# Substitutions in a minibinder against a tautomerase family protein

The target is a tautomerase family protein from a Chloroflexota bacterium: MINYTCIVQEGVVPNDLRAKLAANIKRISASVLDIDADSIPLEYSEIRNGFGFRGGEVSTTSMIRGQLTEPIDQETREDFMKQLLDMWRAETGCSVDELIVSVRDPQ

The starting binder has 67 residues: MKKRKEKLLKQIEGVIERLEKDEDDPDDILVIVILEVDEDDEEIIEAKNKKQALKELKKLKEELKNE

The two are predicted to dock like this:
């Protein structure tokens, strides 16, 4: 099982695209983890321009933050994160420098 | 530890400087600070407003200095 908080900056990811991104995140998660996509909680947190920071600088970086309820191996995690990253970039056109994907084991 | 601590402090100080220069203090606006530790390792500070963000950043700064 996994749950998501996706962090987006105001005006960077259109509202009508957010539903498609969420559906795609859930679809990829269901495939990788062999779970029901409709069971996956996902919410968006929006930041106002100028209040997101990355590496000490103001940033428009979006974040896909997934929290697992049980651990997965590193090879699976890397493939999983790559699929999420590739999907988000394909839909939004953002660079790798504008997206962080995190899939964390429970702790 | 020396390079990791130094990298984090630099990032924290950069954010503090920018937040203190910005006179805008909106209520209930999310502030997200992504501190880059390693390629696949990040620390995330989420604060409900600018004042809380500064408080947490300054607290973390002091904790890192004191090890």
């Amino acid at each position: 099982m996994i749950n998501y908080t996706c962090i987006v900056q105001e005006g960077v990811v259109p509202n009508d695209l957010r539903a498609k991104l969420a559906a795609n995140i859930k679809r990829i998660s269901a495939s990788v983890l062999d779970i029901d996509a409709d069971s996956i909680p996902l919410e968006y947190s929006e930041i106002r321009n100028g209040f997101g920071f990355r590496g000490g600088e103001v940033s428009t970086t979006s974040m896909i933050r997934g929290q697992l309820t049980e651990p997965i191996d590193q090879e699976t995690r890397e493939d999983f994160m790559k699929q999420l990253l590739d999907m988000w970039r394909a839909e939004t056109g953002c660079s790798v420098d504008e997206l962080i994907v995190s899939v964390r084991d429970p702790q | 530890m020396k390079k990791r601590k130094e990298k984090l402090l630099k990032q924290i100080e950069g954010v503090i400087e920018r937040l203190e220069k910005d006179e805008d203090d909106p209520d209930d606006i999310l502030v997200i600070v992504i501190l880059e530790v390693d390629e696949d390792d990040e620390e995330i500070i989420e604060a409900k407003n600018k004042k809380q963000a500064l408080k947490e950043l300054k607290k973390l700064k002091e904790e890192l200095k004191n090890e």

The site centres on target residues Ser45 to Val58, a stretch of strand and loop, with Ile7, Thr61, Met63, Arg65 and Ile100 nearby. The binder's first strand pairs with it through backbone hydrogen bonds from Ile32 and Ile34. Its first helix rests on target Phe53, Gly55 and Gly56, and the following loop meets target Arg48 and Phe51. Binder Glu36 and Glu46 form salt bridges with target Arg54 and Arg65, respectively.

All structures and binding effects here are computational predictions, with no experimental measurements behind them. Each step makes substitutions in the template, meaning the best binder so far.

## 1. Lys2→Arg/Ile29→Gly

The predicted affinity of Lys2→Arg/Ile29→Gly comes out ahead of the starting design's. Position 2, in the first helix, has no lasting target contact with either side chain. In the loop, Ile29 lay against target Arg48, whereas glycine only grazes Arg48 and Phe51. Glycine may let the loop settle more comfortably, though this step cannot separate the substitutions. Both enter the template.

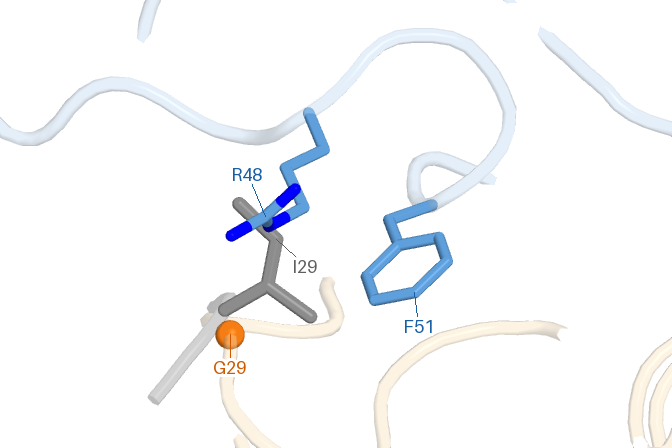
Ile29→Gly beside target Arg48 and Phe51, with the old side chain in gray, the new in orange and target residues in blue. The close-ups each come from a single predicted structure, whose polar contacts are dashed; only those that persist from model to model count as bonds in the text.

## 2. Ile34→Met/Glu46→Tyr

Predicted affinity for Ile34→Met/Glu46→Tyr goes down. Met34 keeps the first strand's backbone bonds but loses contact with target Met63. On the second strand, Tyr46 touches target Ile7 and hydrogen-bonds to Arg65, replacing a salt bridge. Either the lost charge pair or the more flexible methionine could be responsible. The template stands.

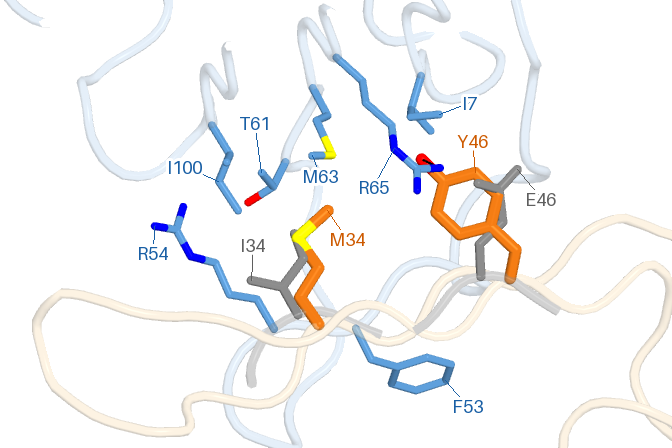
Ile34→Met/Glu46→Tyr among target Ile7, Arg54, Met63, Arg65 and Ile100.

## 3. Leu8→Val/Pro26→Ser/Asp28→Gly

In the model, Leu8→Val/Pro26→Ser/Asp28→Gly leaves binding about as it is. Helix position 8 stays off the target. The loop gives up Pro26's packing and Asp28's backbone hydrogen bond with target Arg48, but binder Asp22 gains a salt bridge to that arginine and contact with Phe51, which may compensate. Nothing is carried forward.

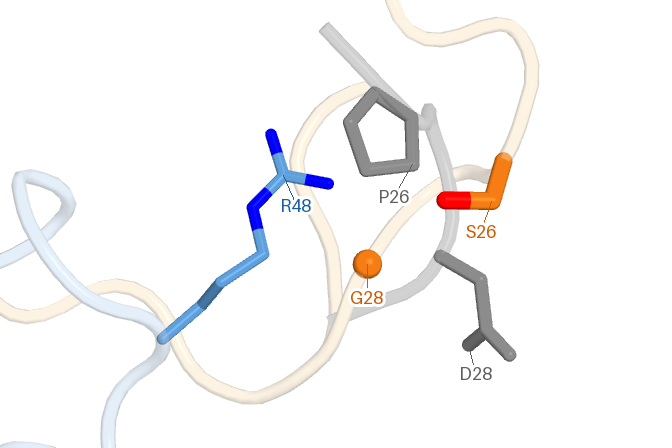
Pro26→Ser/Asp28→Gly near target Arg48.

## 4. Ile32→Phe

Owing to Ile32→Phe, the modelled complex strengthens. This first-strand position keeps its backbone bonds to target Phe51 and Phe53 and its packing against Ile7 and Ile47, while the ring also reaches Met63. The larger side chain probably fills this hydrophobic patch more completely. Phe32 joins the template.

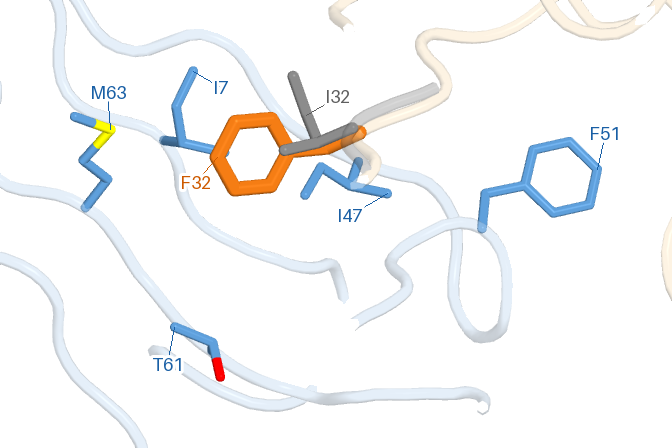
Ile32→Phe among target Ile7, Ile47, Phe51, Thr61 and Met63.

## 5. Gly14→Ser/Arg18→Leu/Lys58→Arg

On this prediction, Gly14→Ser/Arg18→Leu/Lys58→Arg would make binding little different. In the first helix, Ser14 meets target Gly56 more fully than glycine did, while Leu18 keeps target Phe53 but loses Val58. Position 58 of the binder's second helix remains out of contact. Binder Glu42 also loses its salt bridge to target Arg54. Gains and losses may cancel, and the template stays.

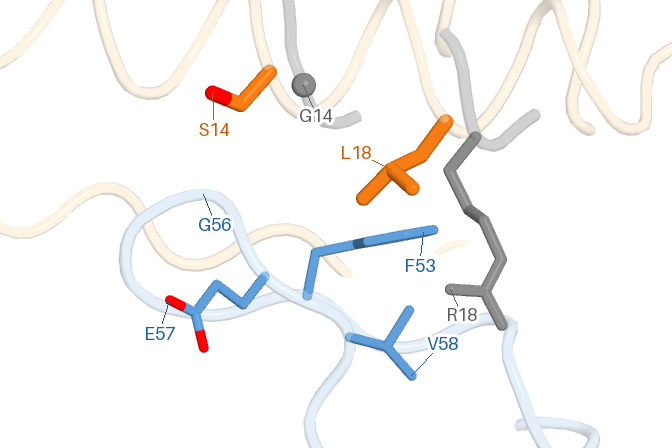
Gly14→Ser/Arg18→Leu near target Phe53, Gly56, Glu57 and Val58.

## 6. Arg18→Leu/Asp40→Thr

Set against the template, Arg18→Leu/Asp40→Thr comes out about even in predicted affinity. Leu18 again lies on target Phe53, this time touching Glu57 in place of Val58. Loop position 40 has no regular partner either way. A hydrocarbon side chain seems sufficient to cover Phe53 from position 18. Neither substitution is kept.

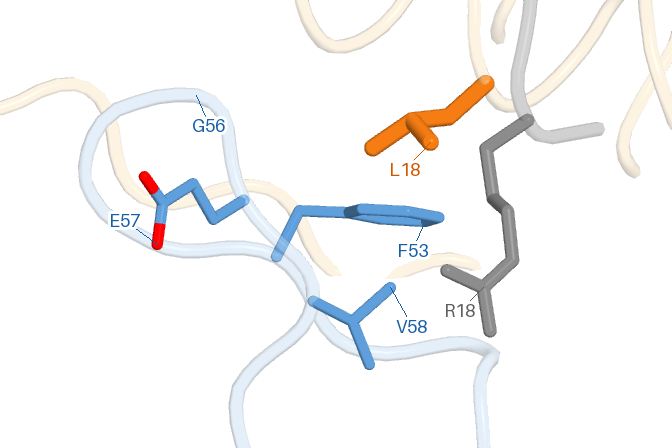
Arg18→Leu beside target Phe53, Gly56, Glu57 and Val58.

## 7. Lys21→Ala

Predicted affinity for Lys21→Ala stays about the same. Neither side chain at this first-helix position engages the target. A salt bridge appears between binder Asp25 and target Arg48 without evident benefit, perhaps because water competes well for charges at the surface. The template keeps lysine.

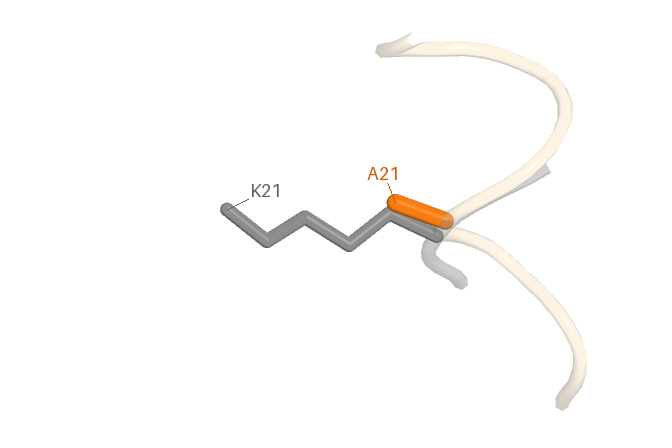
Lys21→Ala, with no target residue close enough to be drawn.

## 8. Asp22→Asn/Asp24→Glu/Leu30→Lys

Asp22→Asn/Asp24→Glu/Leu30→Lys in the binder leaves computed binding essentially unchanged. Loop positions 22 and 24 make no sustained target contact before or after. At the start of the first strand, Leu30 only brushed the target, and lysine hydrogen-bonds to target Ser45. There may have been little packing to lose here. The template is retained.

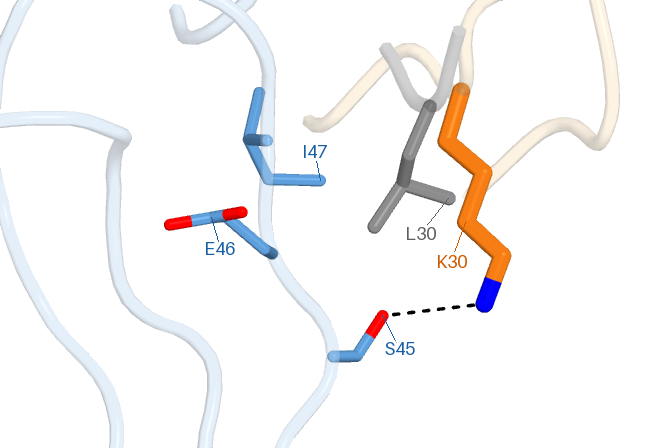
Leu30→Lys beside target Ser45, Glu46 and Ile47.

## 9. Asp22→Asn/Glu36→Gln

With Asp22→Asn/Glu36→Gln, the complex is predicted to strengthen. Asn22 just reaches target Gly50 and Phe51. On the first strand, Gln36 gives up the salt bridge to target Arg54 but rests against it and Gly55. Elsewhere, binder Asp24 settles on target Phe51, and binder Arg18 gains contact with target Glu57 and a hydrogen bond to the Gly56 backbone. These indirect gains may explain the result. Both substitutions are carried forward.

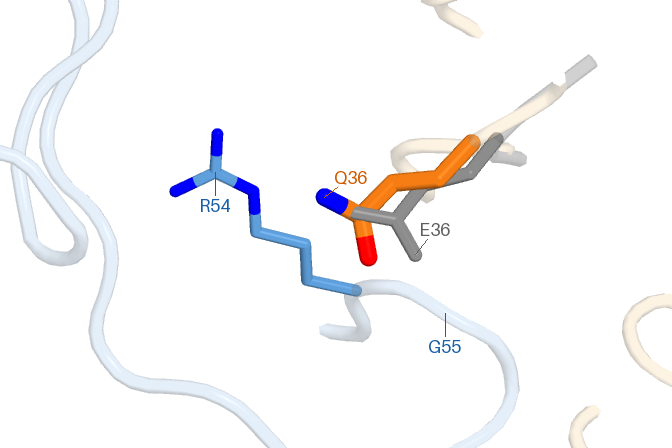
Glu36→Gln next to target Arg54 and Gly55.

## 10. Pro26→Gln/Phe32→Tyr

Pro26→Gln/Phe32→Tyr would, on this prediction, make binding much weaker. Gln26 loses proline's contacts with target Arg48 and Phe51. Tyr32 keeps phenylalanine's partners but brings a hydroxyl to a hydrophobic patch, where shedding water could be costly. Binder Leu30 and Gln36 also lose their packing. Either substitution could be responsible, and both are dropped.

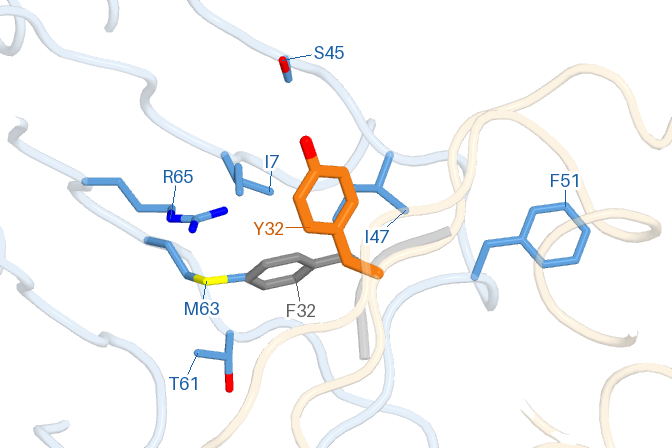
Phe32→Tyr with target Ile7, Ile47, Phe51 and Met63 among its neighbours.

## 11. Gly14→Ser/Gly29→Ile/Leu30→Lys

The predicted affinity of Gly14→Ser/Gly29→Ile/Leu30→Lys comes out behind the template's. Ser14 hydrogen-bonds to the backbone of target Gly56, Ile29 presses on target Arg48 and Phe51, and Lys30 trades target Ile47 for a bond to Ser45. Meanwhile, binder Arg18 loses target Gly56 and Glu57, and Asp24 leaves target Phe51. Ser14 and Lys30 each appeared in neutral steps, which casts suspicion on Ile29. The template stands.

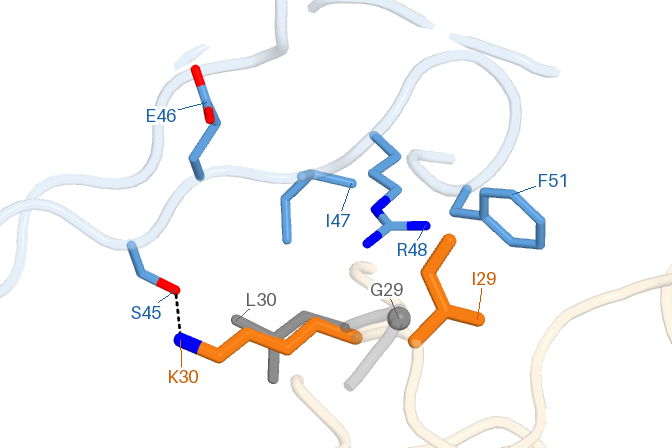
Gly29→Ile/Leu30→Lys along target Ser45 to Arg48 and Phe51.

## 12. Gln11→His/Pro26→Asp

Predicted affinity for Gln11→His/Pro26→Asp goes down sharply. In the first helix, His11 covers target Gly55 and Gly56 as glutamine did. Asp26 loses proline's hold on target Arg48 and Phe51, forming no salt bridge in return, and binder Asp28 loses its own bridge to Arg48. The contacts point toward the loop, though histidine may contribute. Neither substitution is kept.

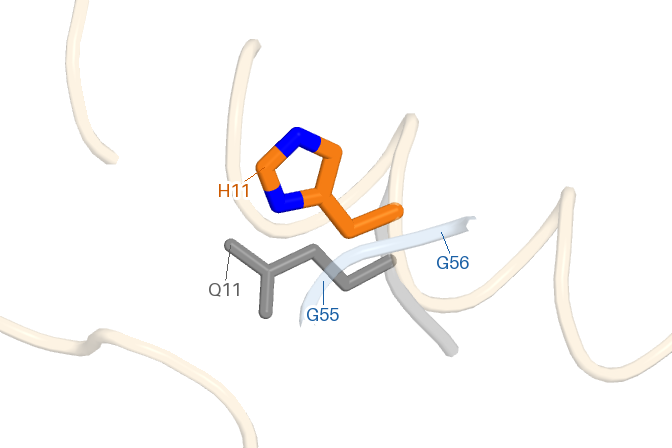
Gln11→His against target Gly55 and Gly56.

## 13. Asp24→Glu/Gly29→Ile/Leu30→Lys

Asp24→Glu/Gly29→Ile/Leu30→Lys in the binder weakens predicted binding. Glu24 loses aspartate's contact with target Phe51, while Lys30 keeps target Ile47 and adds a bond to Ser45. Ile29 again lies on target Arg48 and Phe51, and binder Pro26 comes away from both, suggesting competition for that surface. The template is unchanged.

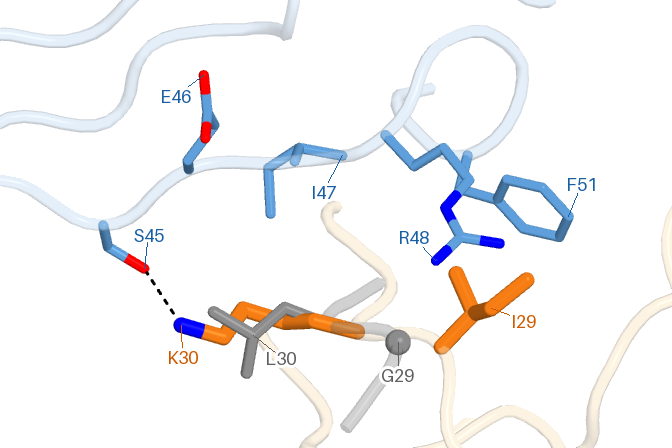
Gly29→Ile/Leu30→Lys beside target Ser45, Glu46, Ile47, Arg48 and Phe51.

## 14. Gly29→Ile

Owing to Gly29→Ile alone, the modelled complex weakens. Isoleucine makes fuller contact than glycine with target Arg48 and Phe51, but binder Pro26 loses both, and Asp28 loses its salt bridge to Arg48. This agrees with steps 1, 11 and 13: glycine probably helps by letting its neighbours reach the target. Gly29 stays.

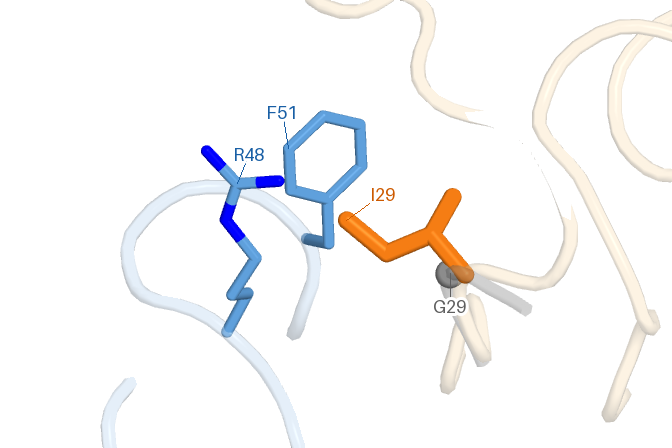
Gly29→Ile against target Arg48 and Phe51.

## 15. Gln11→Gly/Pro26→Leu

On this prediction, Gln11→Gly/Pro26→Leu would make binding far weaker. Gly11 scarcely reaches target Gly55 and Gly56, and glycine tends to destabilize helices. Leu26 replaces proline's packing on target Arg48 and Phe51 with a backbone hydrogen bond to Arg48. Proline's rigidity may help shape this loop, but it was never replaced alone, and serine was tolerated in step 3 on an earlier template. Both substitutions are discarded.

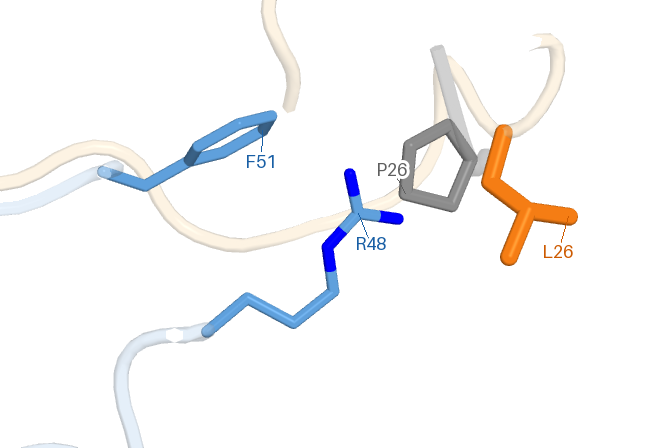
Pro26→Leu near target Arg48 and Phe51.

## 16. Arg18→Leu/Gln36→Glu/Glu42→Arg

Against the template, Arg18→Leu/Gln36→Glu/Glu42→Arg comes out ahead in predicted affinity. Leu18 retains packing on target Phe53 and Glu57 but loses arginine's polar bonds. Glu36 restores a salt bridge to target Arg54. On the second strand, Arg42 gives up its bridge to Arg54, placing like charges close together, yet gains contact with target Ile100. Binder Asp28 and Leu30 add backbone bonds to target Arg48, which may outweigh the repulsion. No single substitution can be credited, and all enter the template.

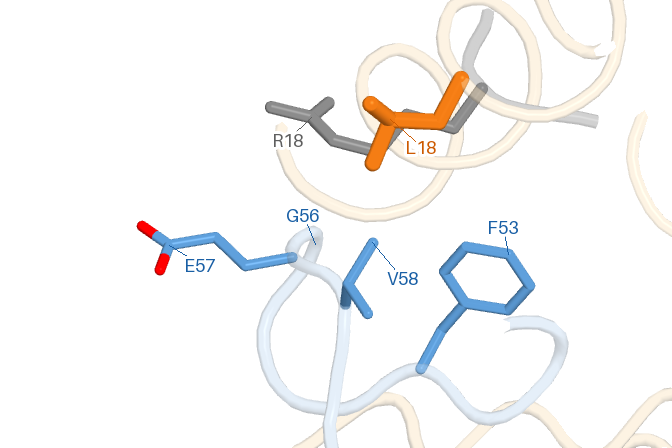
Arg18→Leu near target Phe53, Gly56, Glu57 and Val58.

## 17. Ile34→Leu/Glu36→Arg

Predicted affinity for Ile34→Leu/Glu36→Arg falls steeply. Leu34 preserves the backbone pairing but loses target Thr61. Arg36 turns the salt bridge with target Arg54 into an encounter between positive charges. Since neutral glutamine was acceptable here, repulsion is a likelier cause than the missing bridge alone, though leucine may also fit poorly. The template stays.

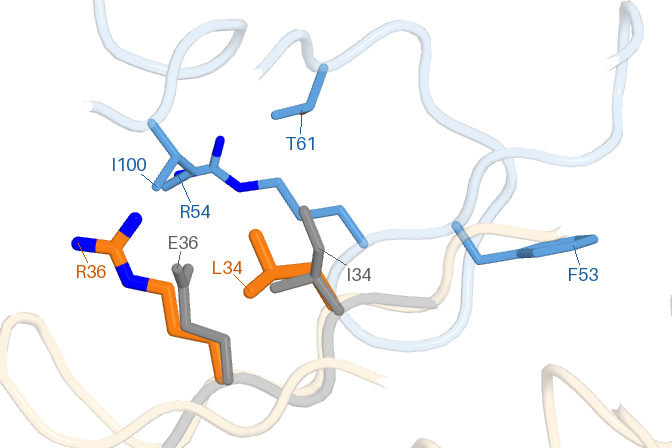
Ile34→Leu/Glu36→Arg near target Phe53, Arg54, Thr61 and Ile100.

## 18. Phe32→Ile/Ile34→Leu/Glu46→Lys

Phe32→Ile/Ile34→Leu/Glu46→Lys greatly weakens computed binding. Ile32 no longer reaches target Met63, undoing step 4, and Leu34 trades target Thr61 for Met63. Lys46 hydrogen-bonds to target Ser45 but cannot replace the salt bridge to Arg65. The backbone bonds to target Arg48 also disappear. Several losses probably add up, and nothing is carried forward.

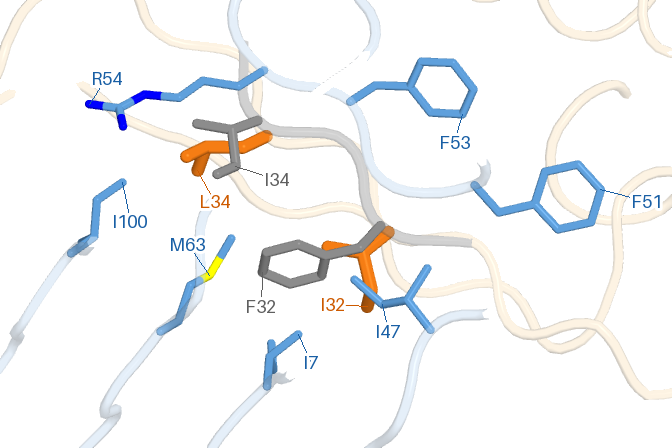
Phe32→Ile/Ile34→Leu among target Ile7, Ile47, Phe53, Met63 and Ile100.

## 19. Leu30→Pro

With Leu30→Pro, the complex is predicted to weaken. Leucine lay along target Ser45, Glu46 and Ile47 and shared a backbone hydrogen bond with Arg48, whereas proline only skims Ile47 and Phe51. Lacking an amide hydrogen, proline probably disrupts strand pairing in a way lysine need not. Leu30 stays.

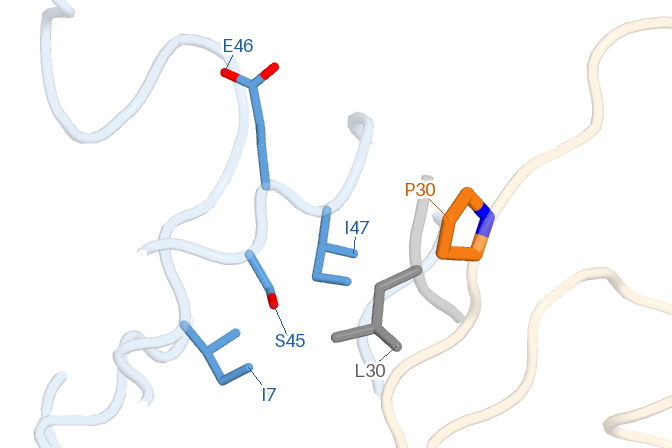
Leu30→Pro near target Ile7, Ser45, Glu46 and Ile47.

## The resulting binder

The best design is the template from step 16: MRKRKEKLLKQIEGVIELLEKNEDDPDDGLVFVILEVDEDDREIIEAKNKKQALKELKKLKEELKNE

It differs from the start by Lys2→Arg/Arg18→Leu/Asp22→Asn/Ile29→Gly/Ile32→Phe/Glu42→Arg, with position 36 back at glutamate. Its predicted binding is far stronger than the starting design's, and its interface is modelled with confidence.

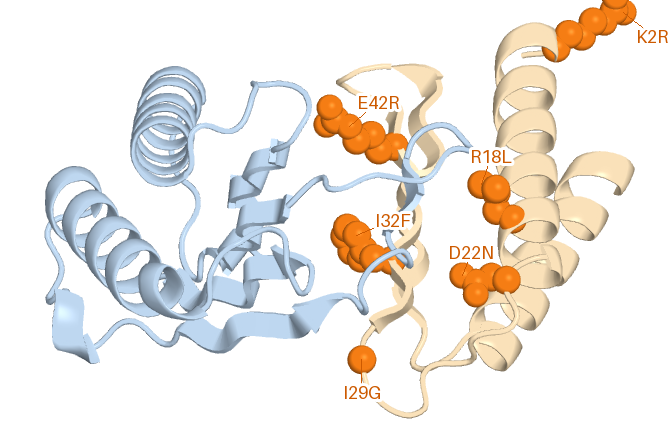
The final complex, with the target in pale blue, the binder in pale orange and side chains that differ from the start as orange spheres.

## What this target wants from a binder

The predictions favor a strand whose backbone, at binder positions 30, 32 and 34, pairs with target Arg48, Phe51, Phe53 and Gly55. Position 32 does best with phenylalanine, spanning target Ile7, Ile47 and Met63. Leucine suits position 30, where proline should be avoided. Isoleucine is the safest choice at 34, although its alternatives, like tyrosine at 32, were tried only in combination.

Around that strand, the modelled interface covers target Phe53 with hydrophobic side chains at binder positions 15, 18, 19, 31 and 33, and places Gln11 over target Gly55 and Gly56. In the loop facing target Arg48 and Phe51, the predictions favor glycine over isoleucine at 29 and, less certainly, proline at 26.

They also favor glutamate at binder position 46, opposite target Arg65, and glutamate or glutamine at 36, opposite target Arg54. Positive charges at those positions appear only in variants predicted to bind much more weakly and are best avoided, although arginine is tolerated at 42, where it also reaches target Ile100.